# A nanobody against a Rheinheimera barstar domain protein

The target was a barstar (barnase inhibitor) domain-containing protein from Rheinheimera.

Target sequence: MTDQHNNGSVLLQYIAAPSDAICLAKDGMLIKQTILASLQRHFSFPDYFGENLDAAYDLLLDIVDTLTEPTVWRFCTGSQVTTDYDALANWQQLMQDVMQYAQSKGIKLQVELFIEP

Starting nanobody: DVQLQESGGGSVQAGGSLTLSCTASGLFILLDTLGWYRQAPGKERELIATIDFLLKTTYKDSVQGRFIITRDNTGDNTKSTVTLQMNRLKPEDTAVYYCNTRNPSTGEETWGQGTRVTVSS

Predicted structure:
Amino acid sequence: MTDQHNNGSVLLQYIAAPSDAICLAKDGMLIKQTILASLQRHFSFPDYFGENLDAAYDLLLDIVDTLTEPTVWRFCTGSQVTTDYDALANWQQLMQDVMQYAQSKGIKLQVELFIEP
Amino acid sequence: DVQLQESGGGSVQAGGSLTLSCTASGLFILLDTLGWYRQAPGKERELIATIDFLLKTTYKDSVQGRFIITRDNTGDNTKSTVTLQMNRLKPEDTAVYYCNTRNPSTGEETWGQGTRVTVSS
Repeated sequence: MTDQHNNGSVLLQYIAAPSDAICLAKDGMLIKQTILASLQRHFSFPDYFGENLDAAYDLLLDIVDTLTEPTVWRFCTGSQVTTDYDALANWQQLMQDVMQYAQSKGIKLQVELFIEP
Repeated sequence: DVQLQESGGGSVQAGGSLTLSCTASGLFILLDTLGWYRQAPGKERELIATIDFLLKTTYKDSVQGRFIITRDNTGDNTKSTVTLQMNRLKPEDTAVYYCNTRNPSTGEETWGQGTRVTVSS
């Protein structure tokens, strides 16, 4: 097996999400607020979380520092959602930055995004 | 850095079909909106179809129902292939067809070099 580096790409999956995937949408909307709320809920961010992407990044790095084995974080868009593309692009960049941090620490982290038809 | 390669153009008689293909590659290409434009002689370039990464499509009215845009992210997630199936072609579909990507966050666009489609009566 080659030791090919993860270049920080989110893996897109055009199939139904696993039941434990982290849904980025709520009430038919995929926006910055729903993304941040989903991260806070799933990763148990503290109540003082500032609800911005820089704060999310710092907290996700703390979580990466706890990882002891190859890990996959799975997200989904949900079906039939109205999407703020800026918000989703910012989420993608956040995930890529977190994966790059993990790689720099020798921690194998992959992020997948499931896009239901 | 996005790179585009089109193929599939050619000549066909009216009523015929052609399939255009475009392979797009680049670091953030997976979230880009992919599209096809065309430019007939003496006309402005016009948008004919788009498909985003959520597979939501748009079509210019004059091609709705005749053209089908599809998208496939094969292999390593740094590439997308977009296909335009063109059915029931008419002489007015004669044009150079261009593949295009648009970053939905920044609006930055990349264009292919174009592929010629000629529909004879």

All structures and binding outcomes described here were predicted by computation, and none was measured.

## The CDR loops

The first design changed the binder (numbered sequentially along its chain) from F to R at position 28 in CDR1, L to G at position 55 in CDR2 and S to R at position 105 in CDR3. The starting nanobody, which served as the reference, could not be placed reliably on the target, so the old residues had no assignable contacts. The design ranked worse. Its placement was also uncertain, leaving the result unexplained.

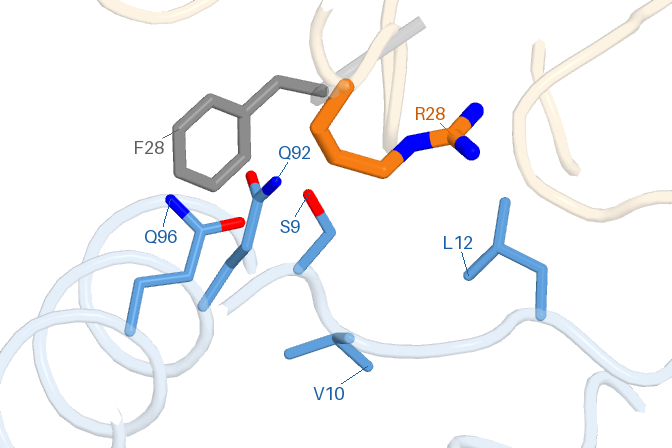
F to R at position 28 near target S9, V10, L12, Q92 and Q96, with the old binder laid onto the new pose (old side chain gray, new orange, target residues blue). Each close-up shows one of several predicted models, with close polar atoms joined by dashes; the text goes by what most predictions agree on, which may be fewer bonds.

Next came I to V at position 29, shortening a CDR1 side chain with no known partner. The ranking stayed about level. No dependable pose emerged, and the reference was kept.

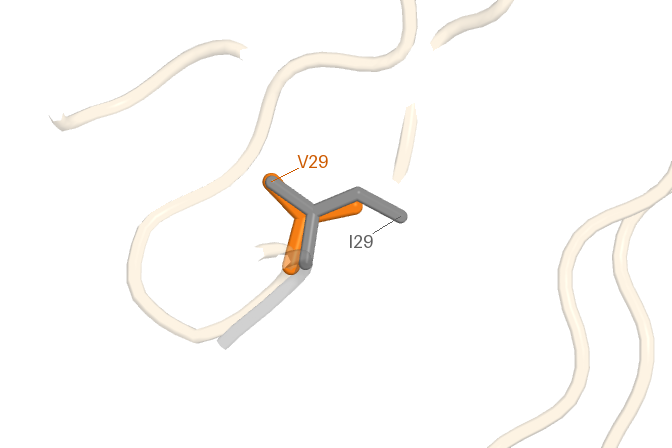
I to V at position 29, with no target residue near enough to draw.

D to A at position 52 removed a negative charge from CDR2. This design ranked lower, and there were no trustworthy contacts to show why.

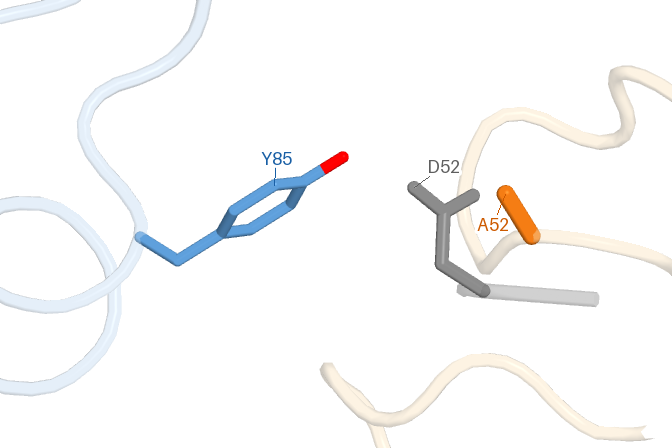
D to A at position 52, with target Y85.

F to D at position 53 replaced the neighbouring aromatic ring with a carboxylate. The mutation was expected to hurt. Loss of hydrophobic surface may have mattered, but the binding geometry remained unresolved.

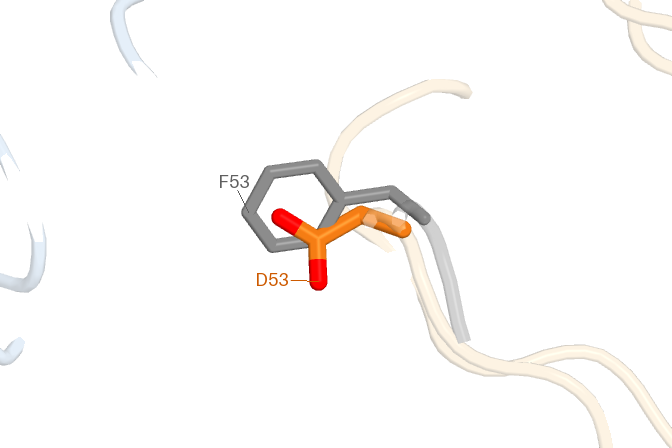
F to D at position 53, with the old binder laid onto the new pose and no target residue in range.

The following design combined F to Y at position 28, F to W at position 53 and S to N at position 105. It ranked below the reference. Both rings stayed aromatic, but without a settled pose no single mutation could be blamed.

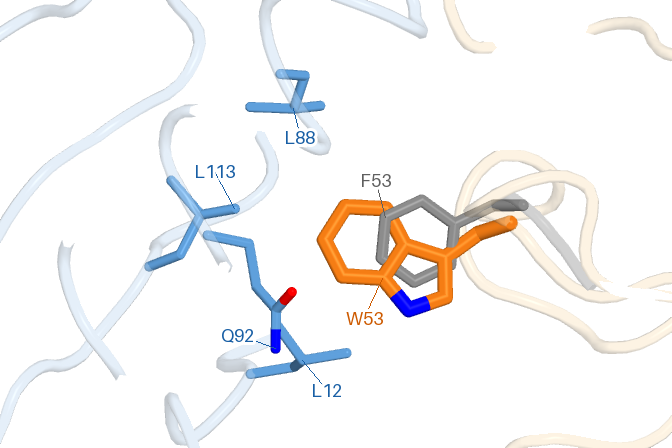
F to W at position 53 near target L12, L88, Q92 and L113, with the old binder laid onto the new pose.

D to L at position 52 exchanged the aspartate for a hydrocarbon of similar size. Binding was predicted to be weaker. Since alanine had also ranked lower, the carboxylate may have served the loop, although no contact demonstrated this.

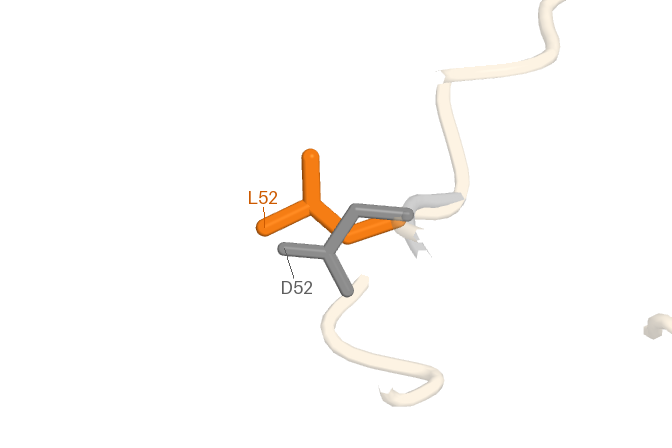
D to L at position 52, with the old binder laid onto the new pose and no target residue nearby.

L to N at position 27, F to W at position 53 and L to I at position 55 were then made together. The design ranked worse and again lacked a credible pose. Tryptophan at position 53 was never tested alone, so its own effect remained unknown.

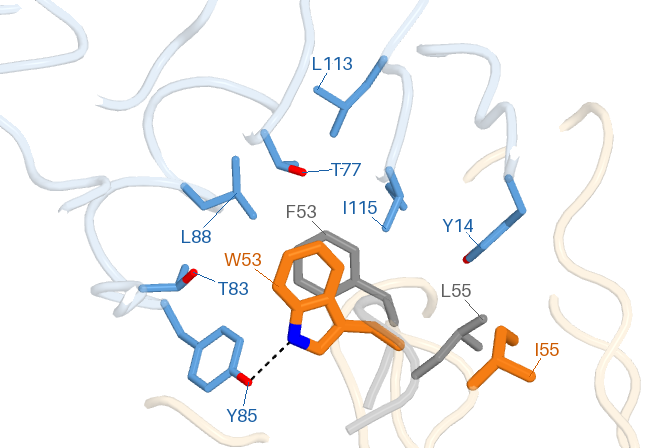
F to W at position 53 and L to I at position 55, near target Y14, Y85, L88 and I115.

L to W at position 30 put a large indole in place of a CDR1 leucine with no defined contacts. The design ranked far better and became the reference. In a now well-defined pose, binder W30 lay against target L12, L88, L113 and I115 and hydrogen-bonded to target Q92. Tryptophan probably suited this site because its rings could span aliphatic side chains from both strands and helix, while its NH offered a donor to the polar rim.

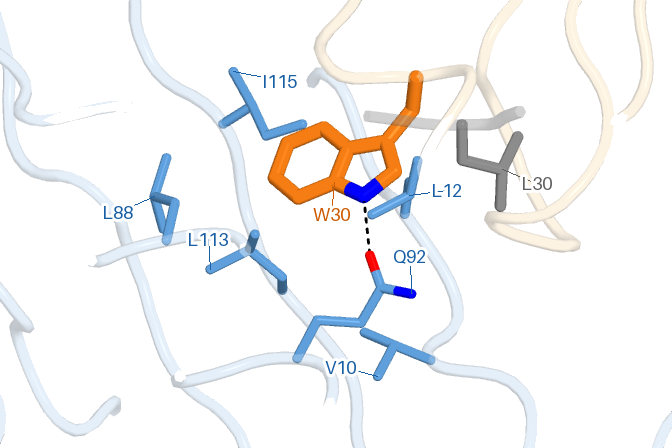
L to W at position 30, among target V10, L12, L88, Q92, L113 and I115.

## The surface around target Y14, L88 and Q92

With binder W30 carried forward, L to S at position 55 altered a residue that rested on target Y14. The modelled interface deteriorated sharply, and the nanobody could no longer be placed with confidence. Serine was presumably too small and polar to cover the tyrosine ring.

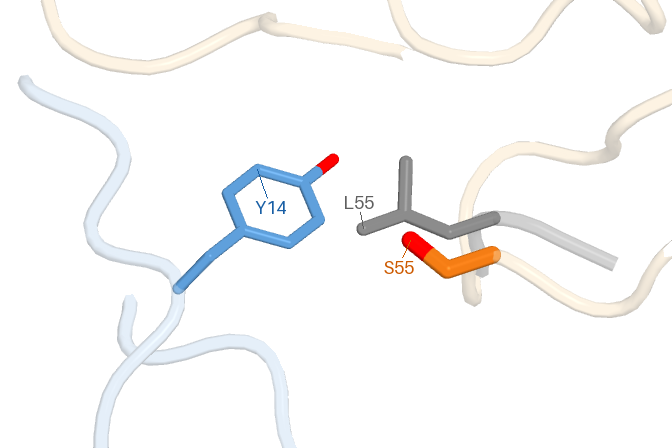
L to S at position 55, beside target Y14.

L to F at position 31 enlarged a side chain that touched L88 and A89 on the target helix. This design ranked far lower. Binder F31 kept those partners and added target Y85, but binder W30 lost target L88, and binder L27 and W30 both lost their hydrogen bonds to target Q92. The adjacent bulky rings may have competed for room, at a cost that new packing elsewhere did not repay.

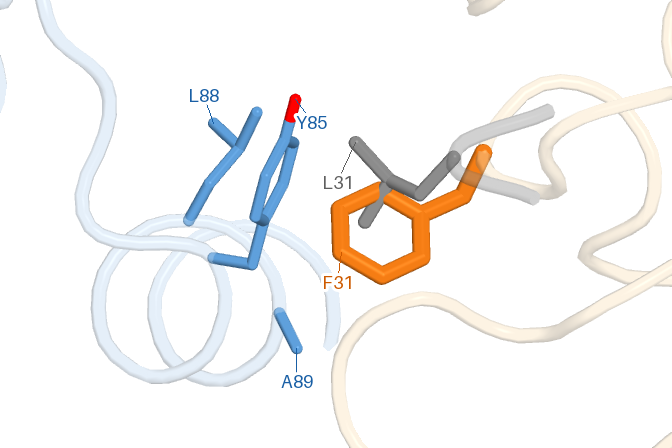
L to F at position 31, against target Y85, L88 and A89.

W to F at position 30 replaced the indole that joined the target's aliphatic patch to its Q92. The design was predicted to bind much more weakly. Binder F30 touched only target L12 and Q92, and binder framework residue N77 lost its hydrogen bonds to target V10 and Q92. In this setting, a smaller ring without a donor apparently could not hold the same arrangement.

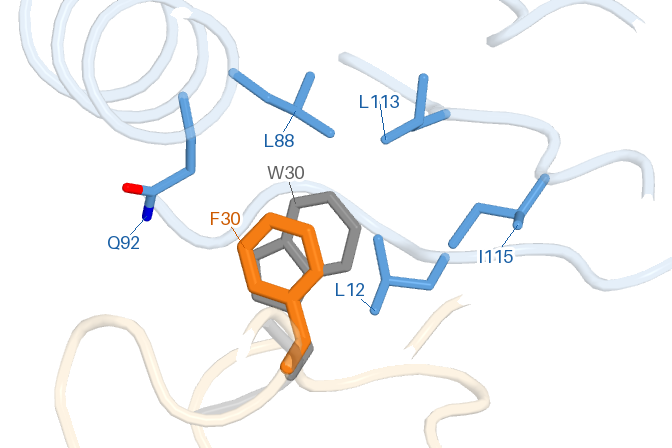
W to F at position 30, with target L12, L88, Q92, L113 and I115.

Another design joined L to I at position 27, L to F at position 31 and S to K at position 105. In the reference, the backbone of binder L27 hydrogen-bonded to target Q92, binder L31 met target L88 and A89, and binder S105 hydrogen-bonded to target D86. The ranking was essentially unchanged, and the reference stood.

Binder I27 and K105 found no lasting partners, while F31 lay on target Y85 and A89. The pose shifted: binder I29 reached target L12 and Y14, and binder W30 hydrogen-bonded to the backbone of target V10, but binder F28 and W30 gave up packing on the helix. The new contacts may have offset the cost of pairing F31 with W30.

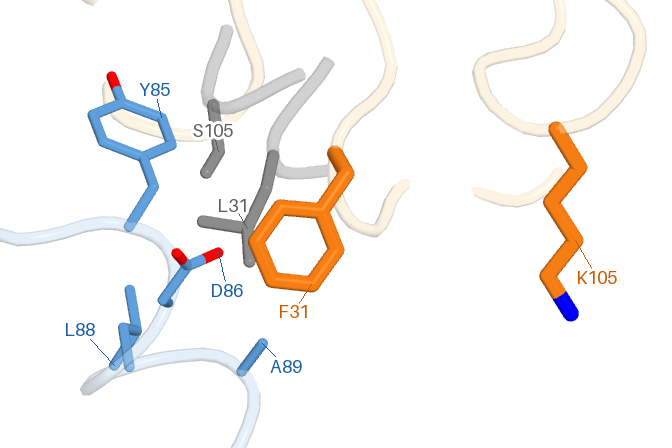
L to F at position 31 and S to K at position 105, near target Y85, D86, L88 and A89.

## The tip of CDR2

L to M at position 55 gave the residue on target Y14 an unbranched side chain. The design ranked about the same and was not retained. Binder M55 still covered the tyrosine, which, taken with the serine result, suggested that hydrophobic bulk mattered more here than exact shape.

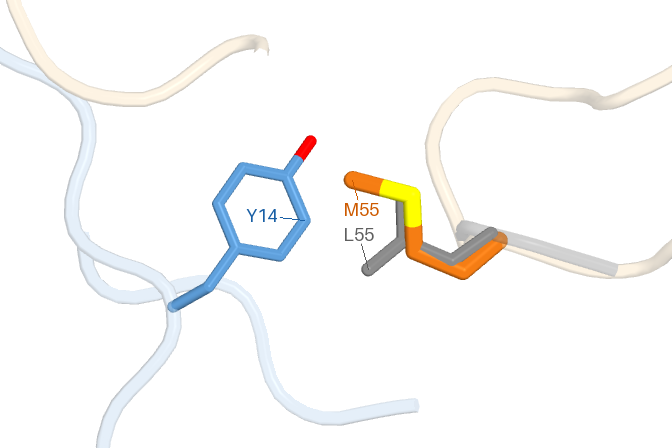
L to M at position 55, beside target Y14.

L to F at position 54 changed a residue that only grazed target I115, E116 and P117. The modelled interface improved, and this design became the reference. Binder F54 settled against target T77, V81, I115 and E116. The longer, flatter side chain probably filled space that leucine had left open.

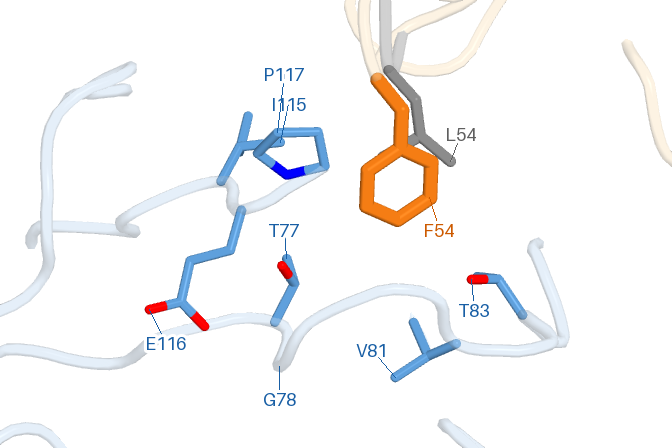
L to F at position 54, near target T77, V81, T83, I115, E116 and P117.

## CDR1 and the target helix

With binder F54 in place, W to L at position 30, L to F at position 31 and D to V at position 32 were introduced together. Binder W30 had engaged target L12, L88, Q92, L113 and I115, binder L31 had touched target L88 and A89, and binder D32 had no stable partner. The design ranked higher and became the reference.

Binder L30 touched only target L12, binder F31 spread over target Y85, L88 and A89, and binder V32 made no persistent contact. Binder F28 and F54 both gained target Y85, and target T83 passed from binder F53 to F54, while binder L27 and F28 lost target Q92. The smaller residue at position 30 plausibly made room for F31 and let the rings gather around target Y85. No design isolated these mutations in this background, so the gain belonged to the combination.

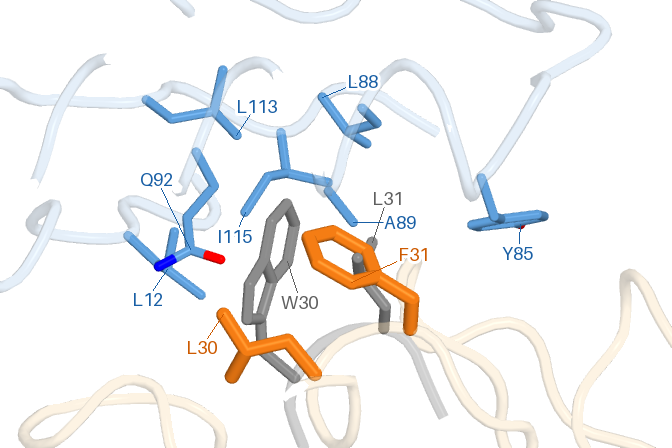
W to L at position 30 and L to F at position 31, near target L12, Y85, L88, A89 and Q92.

F to N at position 31 substituted a small amide for the ring lying on target Y85, L88 and A89. The design ranked far worse and was set aside. It had no reliable pose, suggesting that this face of the helix needed hydrophobic cover.

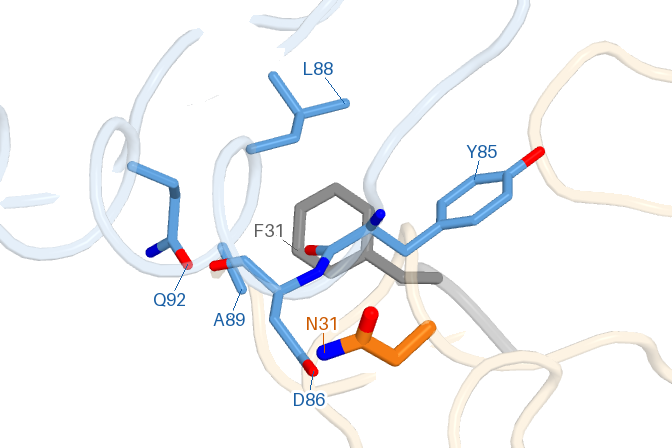
F to N at position 31 near target Y85, D86, L88, A89 and Q92, with the variant laid onto the earlier pose.

## The interface as a whole

The best design differed from the start by L to F at position 31, D to V at position 32 and L to F at position 54, with position 30 back at leucine. It ranked far better than the starting nanobody, and its interface was predicted with confidence.

Final nanobody: DVQLQESGGGSVQAGGSLTLSCTASGLFILFVTLGWYRQAPGKERELIATIDFFLKTTYKDSVQGRFIITRDNTGDNTKSTVTLQMNRLKPEDTAVYYCNTRNPSTGEETWGQGTRVTVSS

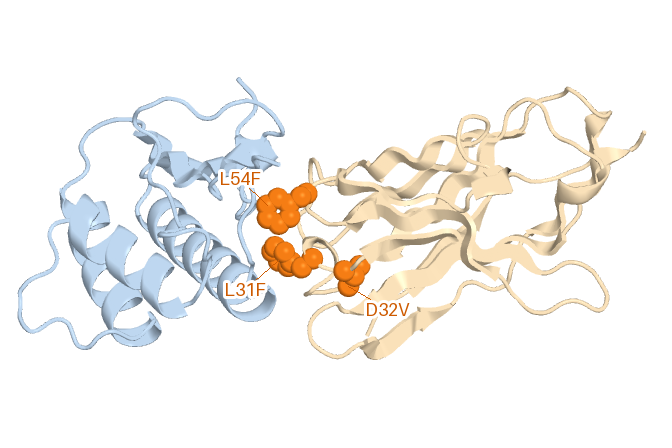
The final complex, with the target pale blue, the binder pale orange and side chains that differ from the start as orange spheres.

The predictions favored aromatic side chains at binder positions 28, 31, 53 and 54, clustered with binder P104 around target Y85. Between them, these rings also covered target T77, V81, T83, L88, A89 and I115. Leucine or methionine at position 55 suited target Y14. Polar support came from the binder's F53 backbone and framework N73, both hydrogen-bonded to target Y14, and from its N77, hydrogen-bonded to target Q92 and the V10 backbone.

Binder positions 30 and 31 were best chosen as a pair: the predictions favored W30 with L31, or L30 with F31 alongside V32 and F54. They disfavored adding F31 alone beside W30, phenylalanine at position 30 beside L31, and small polar residues at positions 31 and 55. With less structural support, they also argued against aspartate at position 53 and against replacing binder D52 with a nonpolar residue.